# Minibinder design review: antirestriction protein

The target was an antirestriction protein.

Target sequence: MTVETLEIKVYVANLGKYNEGELVGDWFTLPTDFEEIAKKIGLNEQYEEYAIHDYEAPKGIKISEYSNISKLNEIAEQLETLESYQAEEISYLVATGELDFEEALEKLQNSEYRIFHDCNDMSDVAYEIVEEQGLLNSLPENLRYYFDYEKYGRDLEIEGSFYYVGRGVYVELFN

Starting binder sequence: SDDESDDGLTPEEKAAKRKRRTYRKMALKLIEDLEEYLEERPDSPDAPFARMVIRILRANLDSKDGLETASKALQGLKGQ

Co-folded model of the target and the binder:
């Protein structure tokens, strides 16, 4: 069982104090109300600015020094609603390199993807698609075995949106 | 490229559209492979069967339930 963090953790620094040579900041697990963060690290009218100087987050969640904490809290709340299998599938979707977290969540919610396990190449993916269709089961064996899965797999790769994401996993993205 | 619009379709309608498109692409590939078979082995005992399979697949390329209809027709041939 692979353990993946479903949490967003940020080190939030008081930027004004930092620029004055003081290391004032702390780690927070999101979601955390911004007022609590501000109180903990001394943000006020004199020291209004913060910066994220370190973080831990699931892949596909883009965090920069000036990321908006309220926006990250929204993402963290969405992460909390996910079951383990959904989090795994989102990690596959993000691993395609085509989607950020919000786009992957949209694909998941709309069932606009398919995951293929135990596939070494596109001919394996082609085999699973054909097997699911069941059409070849209606043919005599000698004609059934004439079907060229490698050739079909190449056509799928050229015409489809299939992505290898490692560990024998392919992702197909719909529309 | 396929220009069909998904706007206003329910998830069930989108899935049905995807299923029809998947059948069409697979059927075209199988037709191509069977035509190559027939070129290489025109006198095969299976050549008449292969020609009938091609006809059934072609007749259903754009059917609403192409996979189901073609599968049923092929099952009838298999029993011969």
């Amino acid at each position: 069982m692979t353990v993946e963090t479903l949490e967003i953790k940020v080190y939030v620094a008081n930027l004004g104090k930092y620029n004055e040579g003081e290391l004032v900041g702390d780690w927070f697990t999101l979601p955390t109300d911004f007022e609590e963060i501000a109180k903990k690290i001394g943000l006020n009218e004199q020291y209004e600015e913060y910066a994220i100087h370190d973080y831990e987050a699931p892949k596909g969640i883009k965090i920069s020094e000036y990321s908006n904490i309220s926006k990250l809290n929204e993402i963290a709340e969405q992460l909390e609603t996910l079951e383990s299998y959904q989090a795994e599938e989102i990690s596959y979707l993000v691993a395609t390199g085509e989607l950020d977290f919000e786009e992957a969540l949209e694909k998941l919610q709309n069932s606009e993807y398919r995951i293929f396990h135990d596939c070494n190449d596109m001919s394996d993916v082609a085999y699973e698609i054909v097997e699911e269709q069941g059409l070849l089961n209606s043919l005599p064996e000698n004609l059934r075995y004439y079907f060229d899965y490698e050739k079909y797999g190449r056509d799928l790769e050229i015409e489809g949106s299939f992505y290898y994401v490692g560990r024998g996993v392919y992702v197909e993205l719909f529309n | 490229s396929d220009d069909e619009s998904d706007d206003g379709l329910t998830p069930e309608e989108k899935a049905a559209k995807r299923k029809r498109r998947t059948y069409r692409k697979m059927a075209l590939k199988l037709i191509e492979d069977l035509e190559e078979y027939l070129e290489e082995r025109p006198d095969s005992p299976d050549a008449p069967f292969a020609r009938m399979v091609i006809r059934i697949l072609r007749a259903n390329l754009d059917s609403k339930d192409g996979l189901e209809t073609a599968s049923k027709a092929l099952q009838g041939l298999k029993g011969q």

All structures and binding effects described here were predicted by computation rather than measured in a laboratory.

## 1. D33E and E40F

These helix 1 edits left the modelled interface about as good as before. Binder E33 kept the aspartate's hydrogen bond to the target's D148 backbone and added packing against F147 and D148. Binder F40 lost the glutamate's hydrogen bond to target Y146. The starting design remained the running best.

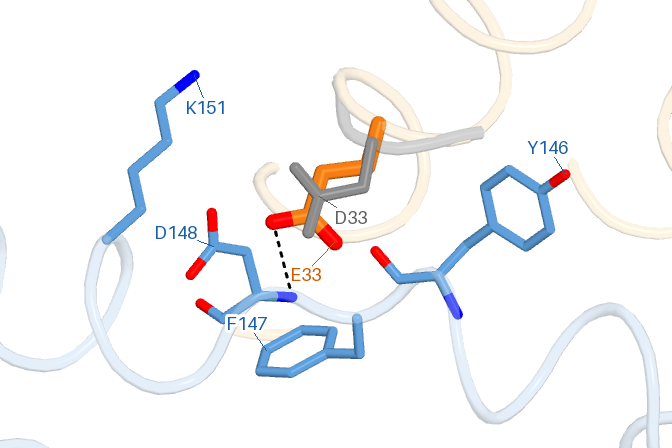
D33E near target Y146, F147, D148 and K151, with the old side chain gray, the new one orange and target residues blue. Dashes in these pictures mark polar contacts in a single prediction; some don't hold up in repeat predictions, and the text doesn't count them.

## 2. K17E and D46L

This mutant was expected to be a far weaker binder. It could not be placed reliably on the target. Binder K17 had made no lasting contact, whereas D46, in helix 2, had hydrogen-bonded to target N142 and rested against L143. That suggested D46L contributed, although the charge reversal could also have mattered.

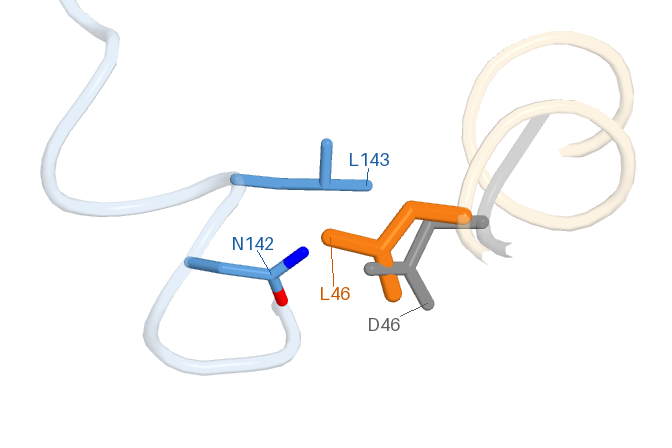
D46L near target N142 and L143, with the mutant superimposed on the earlier pose.

## 3. Y23F and Q75E

The modelled interface improved, and both edits entered the running best. Binder F23 lay against target L135 as tyrosine had, so that contact needed no hydroxyl. In helix 3, Q75 had only grazed target S138, while E75 packed against it and formed a hydrogen bond. That bond plausibly helped, but neither edit was tested alone.

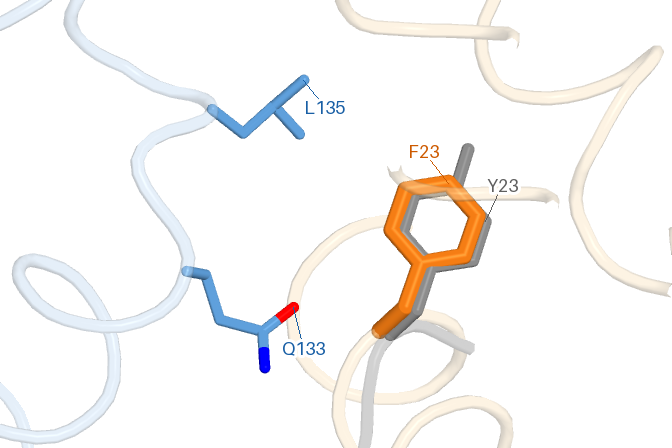
Y23F beside target Q133 and L135.

## 4. E40W

E40W was expected neither to help nor to hurt, and was not kept. Tryptophan gave up the hydrogen bond to target Y146 and found no stable partner, while binder D33 gained packing on that tyrosine. As in mutant 1, the bond appeared dispensable.

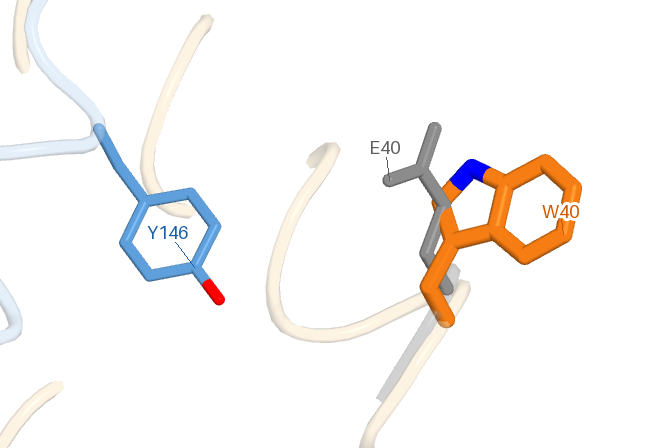
E40W near target Y146.

## 5. T22N and L57E

Together, these edits were expected to hurt severely, and no dependable binding arrangement emerged. Binder T22 had leaned on target Q133, and L57, in helix 2, had brushed target L135. A charge beside that hydrophobic leucine may have been costly, or may have disturbed the binder's fold, but T22N could not be ruled out.

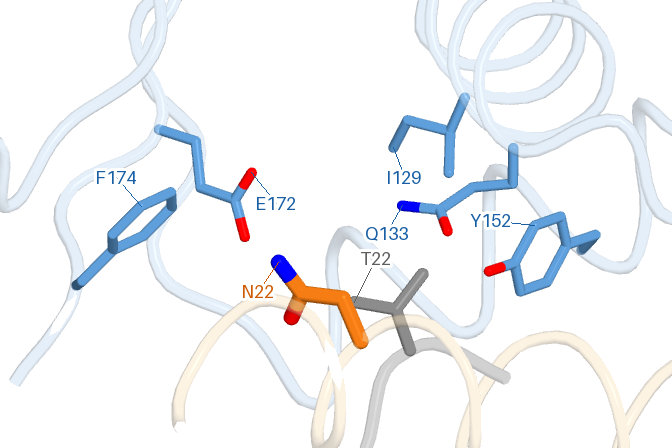
T22N among target I129, Q133, Y152, E172 and F174.

## 6. D46L

With D46L alone, the modelled interface deteriorated. Leucine packed against target N142 and L143 but could not keep the aspartate's hydrogen bond to N142. A new bond from binder R41 to target Y146 did not compensate. This site apparently suited a small acidic group better than hydrophobic bulk.

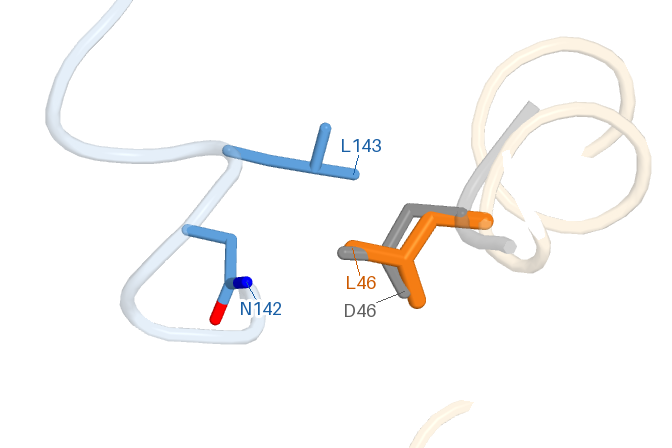
D46L beside target N142 and L143.

## 7. L74H

The L74H mutant was expected to be a weaker binder. In helix 3, L74 had rested on target L135 and S138. The binder now sat differently, with H74 hydrogen-bonding to the backbone of target E20 and G21 and packing against G21 and E22. The more polar ring probably fitted the original site poorly.

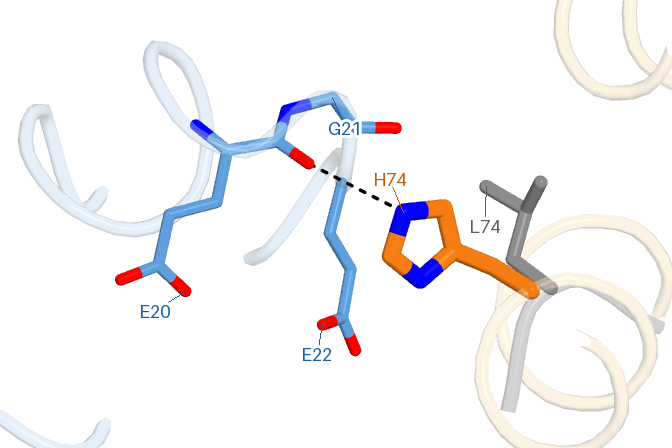
L74H near target E20, G21 and E22, with the old binder superimposed on the new pose.

## 8. D6N and R18M

This pair was expected to hurt. Binder loop residue 6 lost a marginal contact with target N175. In helix 1, M18 packed against target F174 as arginine had, and binder T22 gained a hydrogen bond to target R114. These contacts did not explain the decline.

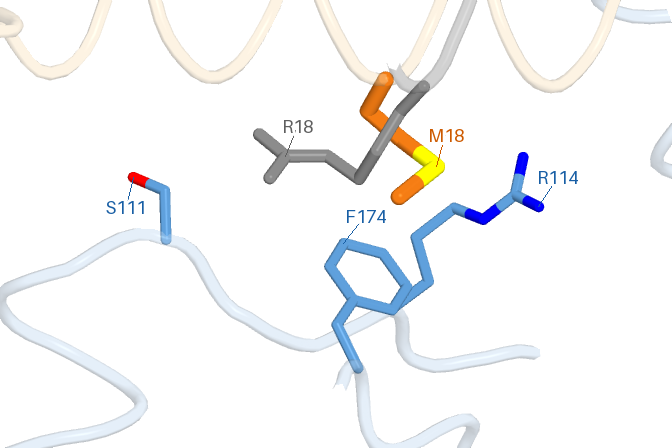
R18M near target S111, R114 and F174.

## 9. F49V

F49V improved the modelled interface and joined the running best. From helix 2, valine reached the same target residues as phenylalanine, P140 and L143. Binder L34 gained packing on target Y146, while binder Y37 left L143 and replaced E40 as a hydrogen-bond partner of Y146. The smaller side chain may have let helix 1 settle more favorably.

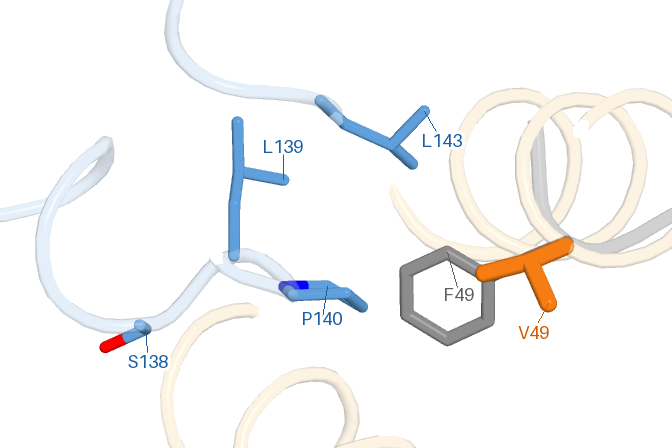
F49V beside target S138, L139, P140 and L143.

## 10. K25E and L74G

The modelled interface deteriorated sharply, and the binder changed position. K25E turned a salt bridge with target E159 into a pairing of negative charges. L74G removed packing against target L135, S138 and L139, and glycine also tends to loosen helices. Either edit could have been responsible.

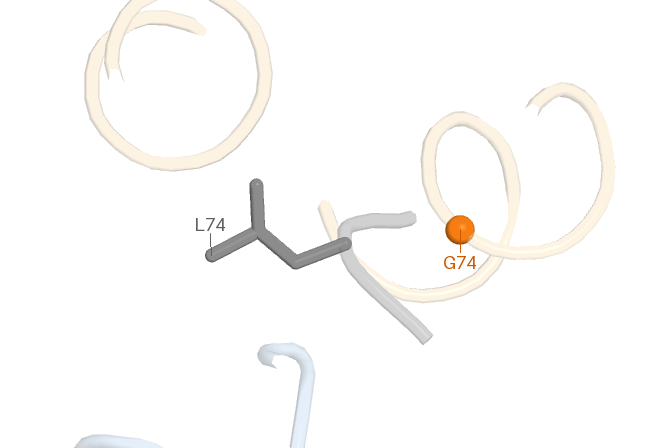
L74G, with the old binder superimposed on the new pose and no target residue close enough to draw.

## 11. D33H and D46M

A weaker binder was expected from this combination. Binder H33 hydrogen-bonded to the backbone of target Y146 and D148 and added packing, but lost the salt bridge to target K151. Binder M46 touched target N142 as well as L143, while L34 lost its packing and Y37 its hydrogen bond to target Y146. The added contacts apparently did not repay these losses.

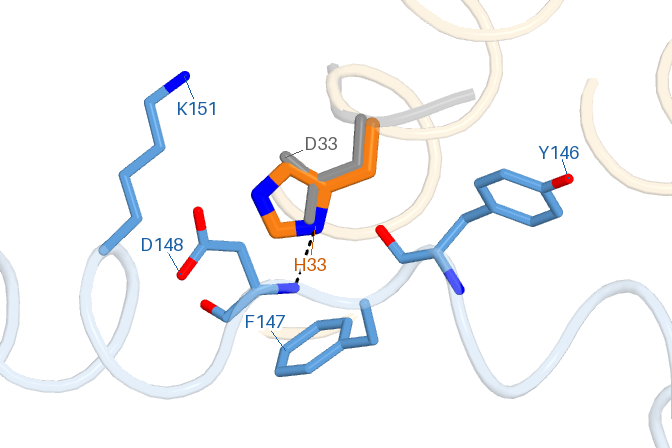
D33H near target Y146, F147, D148 and K151.

## 12. L34N and D46S

These edits were expected to hurt greatly. Binder L34 had lain against target Y146, and D46 against target L143. Neither replacement held a stable contact, and the binder adopted another pose. The small polar side chains probably left this hydrophobic stretch poorly covered, though their separate effects were unknown.

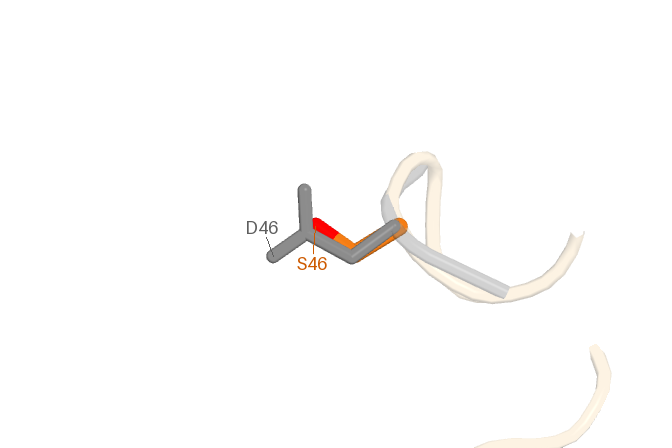
D46S, with the old binder overlaid on the new pose and no target residue near enough to show.

## 13. M26I and K29A

This mutant was expected to be a stronger binder and became the running best. Binder I26 kept contact with target V130 and Q133, exchanging L135 and F147 for Y152. Binder A29 still met target F147 and Y152, despite losing contact with K151 and a salt bridge to D155. Binder K25 gained packing on target Y152, and S71 hydrogen-bonded to target S138. Shorter side chains may together have seated helix 1 better.

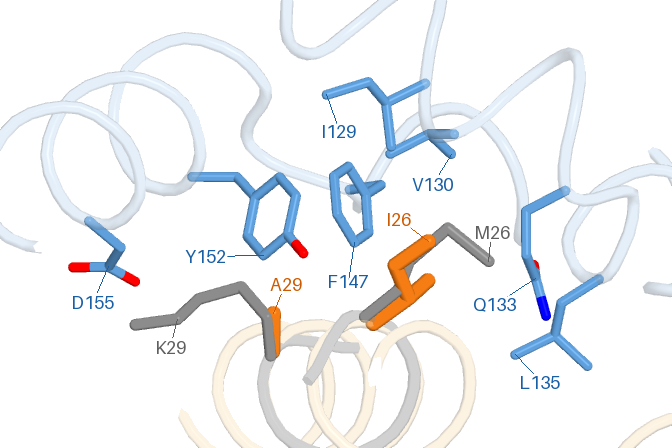
M26I and K29A among target V130, Q133, L135, F147, Y152 and D155.

## 14. L30M and L57F

The modelled interface neither improved nor deteriorated appreciably, so the running best stood. Binder M30 retained packing against target L136, L139 and F147, and F57 against target L135, although binder S71 lost its hydrogen bond. Both positions seemed to tolerate another hydrophobic side chain.

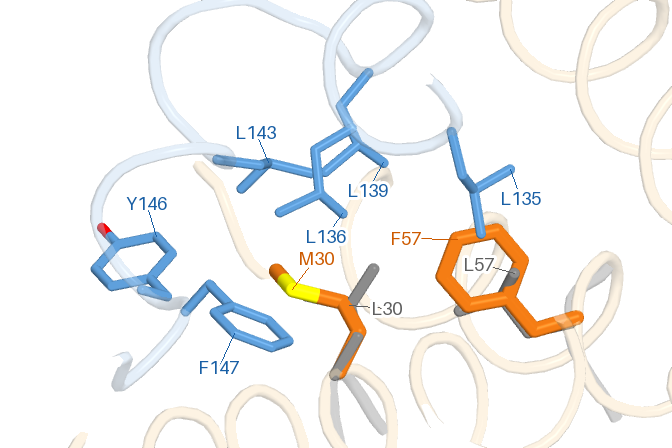
L30M and L57F near target L135, L136, L139 and F147.

## 15. F23T and Y37I

Binding was expected to stay about the same, and neither edit was kept. Binder T23 traded packing on target L135 for packing and a hydrogen bond with Q133. Binder I37 still lay against target Y146, without the hydrogen bond. Binder D46 gained packing there, while L67 and S71 lost contacts, so gains and losses may have cancelled.

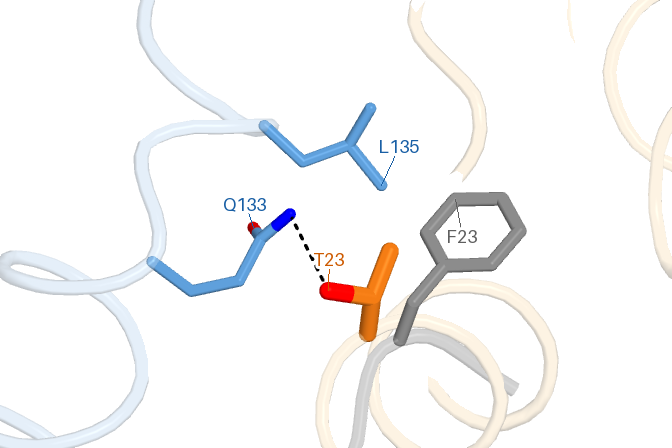
F23T beside target Q133 and L135.

## 16. A27G and S71D

This pair was expected to make little difference and was not carried forward. Binder G27 only skimmed target L135, as alanine had. Binder D71 preserved serine's hydrogen bond to target S138, while E75 lost its own and L67 lost its packing on target Q133 and L135.

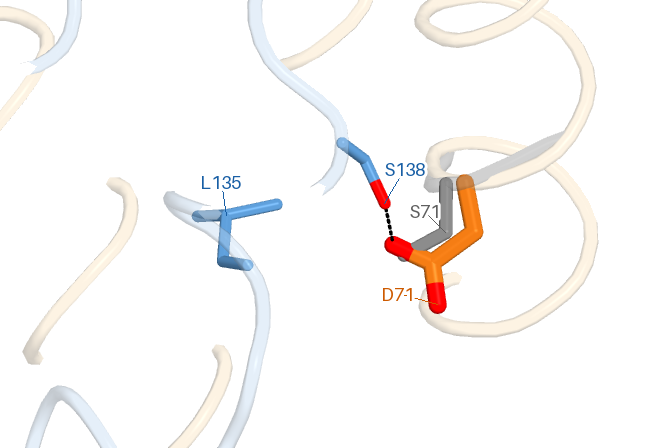
S71D near target L135 and S138.

## The best design and what the predictions favored

Mutant 13 was the best overall. Carrying Y23F, M26I, K29A, F49V and Q75E, it had a confidently modelled interface and was expected to be a far stronger binder than the start.

Final binder sequence: SDDESDDGLTPEEKAAKRKRRTFRKIALALIEDLEEYLEERPDSPDAPVARMVIRILRANLDSKDGLETASKALEGLKGQ

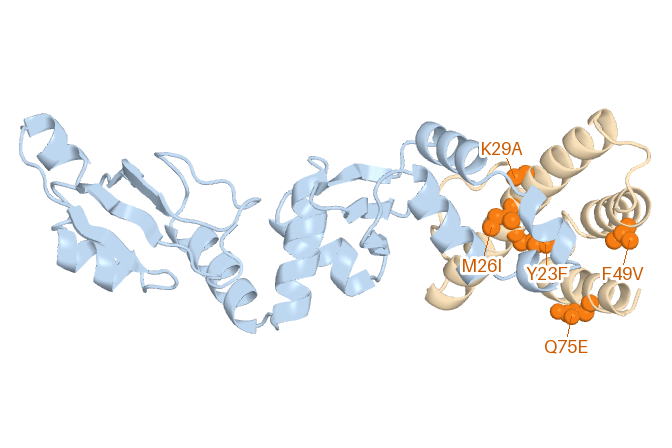
The final complex, with the target pale blue, the binder pale orange and side chains that differ from the start as orange spheres.

The predictions favored hydrophobic cover for the target's surface from V130 to Y152, often with compact side chains. Binder I26 and A29 together suited target V130, F147 and Y152, while binder V49 suited target P140 and L143. Leucine or methionine at binder position 30 covered target L136, L139 and F147, and leucine or phenylalanine at 57 met target L135. Binder L34 and L74 rested on target Y146 and L139, respectively.

Around this core, the favored design paired binder K25 with target E159, D33 with target K151 and the D148 backbone, and E75 with target S138. It also retained binder R18, T22 and D46, whereas positions 23, 37, 40 and 71 appeared more permissive.

The predictions argued most directly against leucine at binder position 46, histidine at 74 and the bulkier phenylalanine at 49. Paired edits also cautioned, less conclusively, against acids at 25 or 57, a polar residue at 34 and glycine at 74.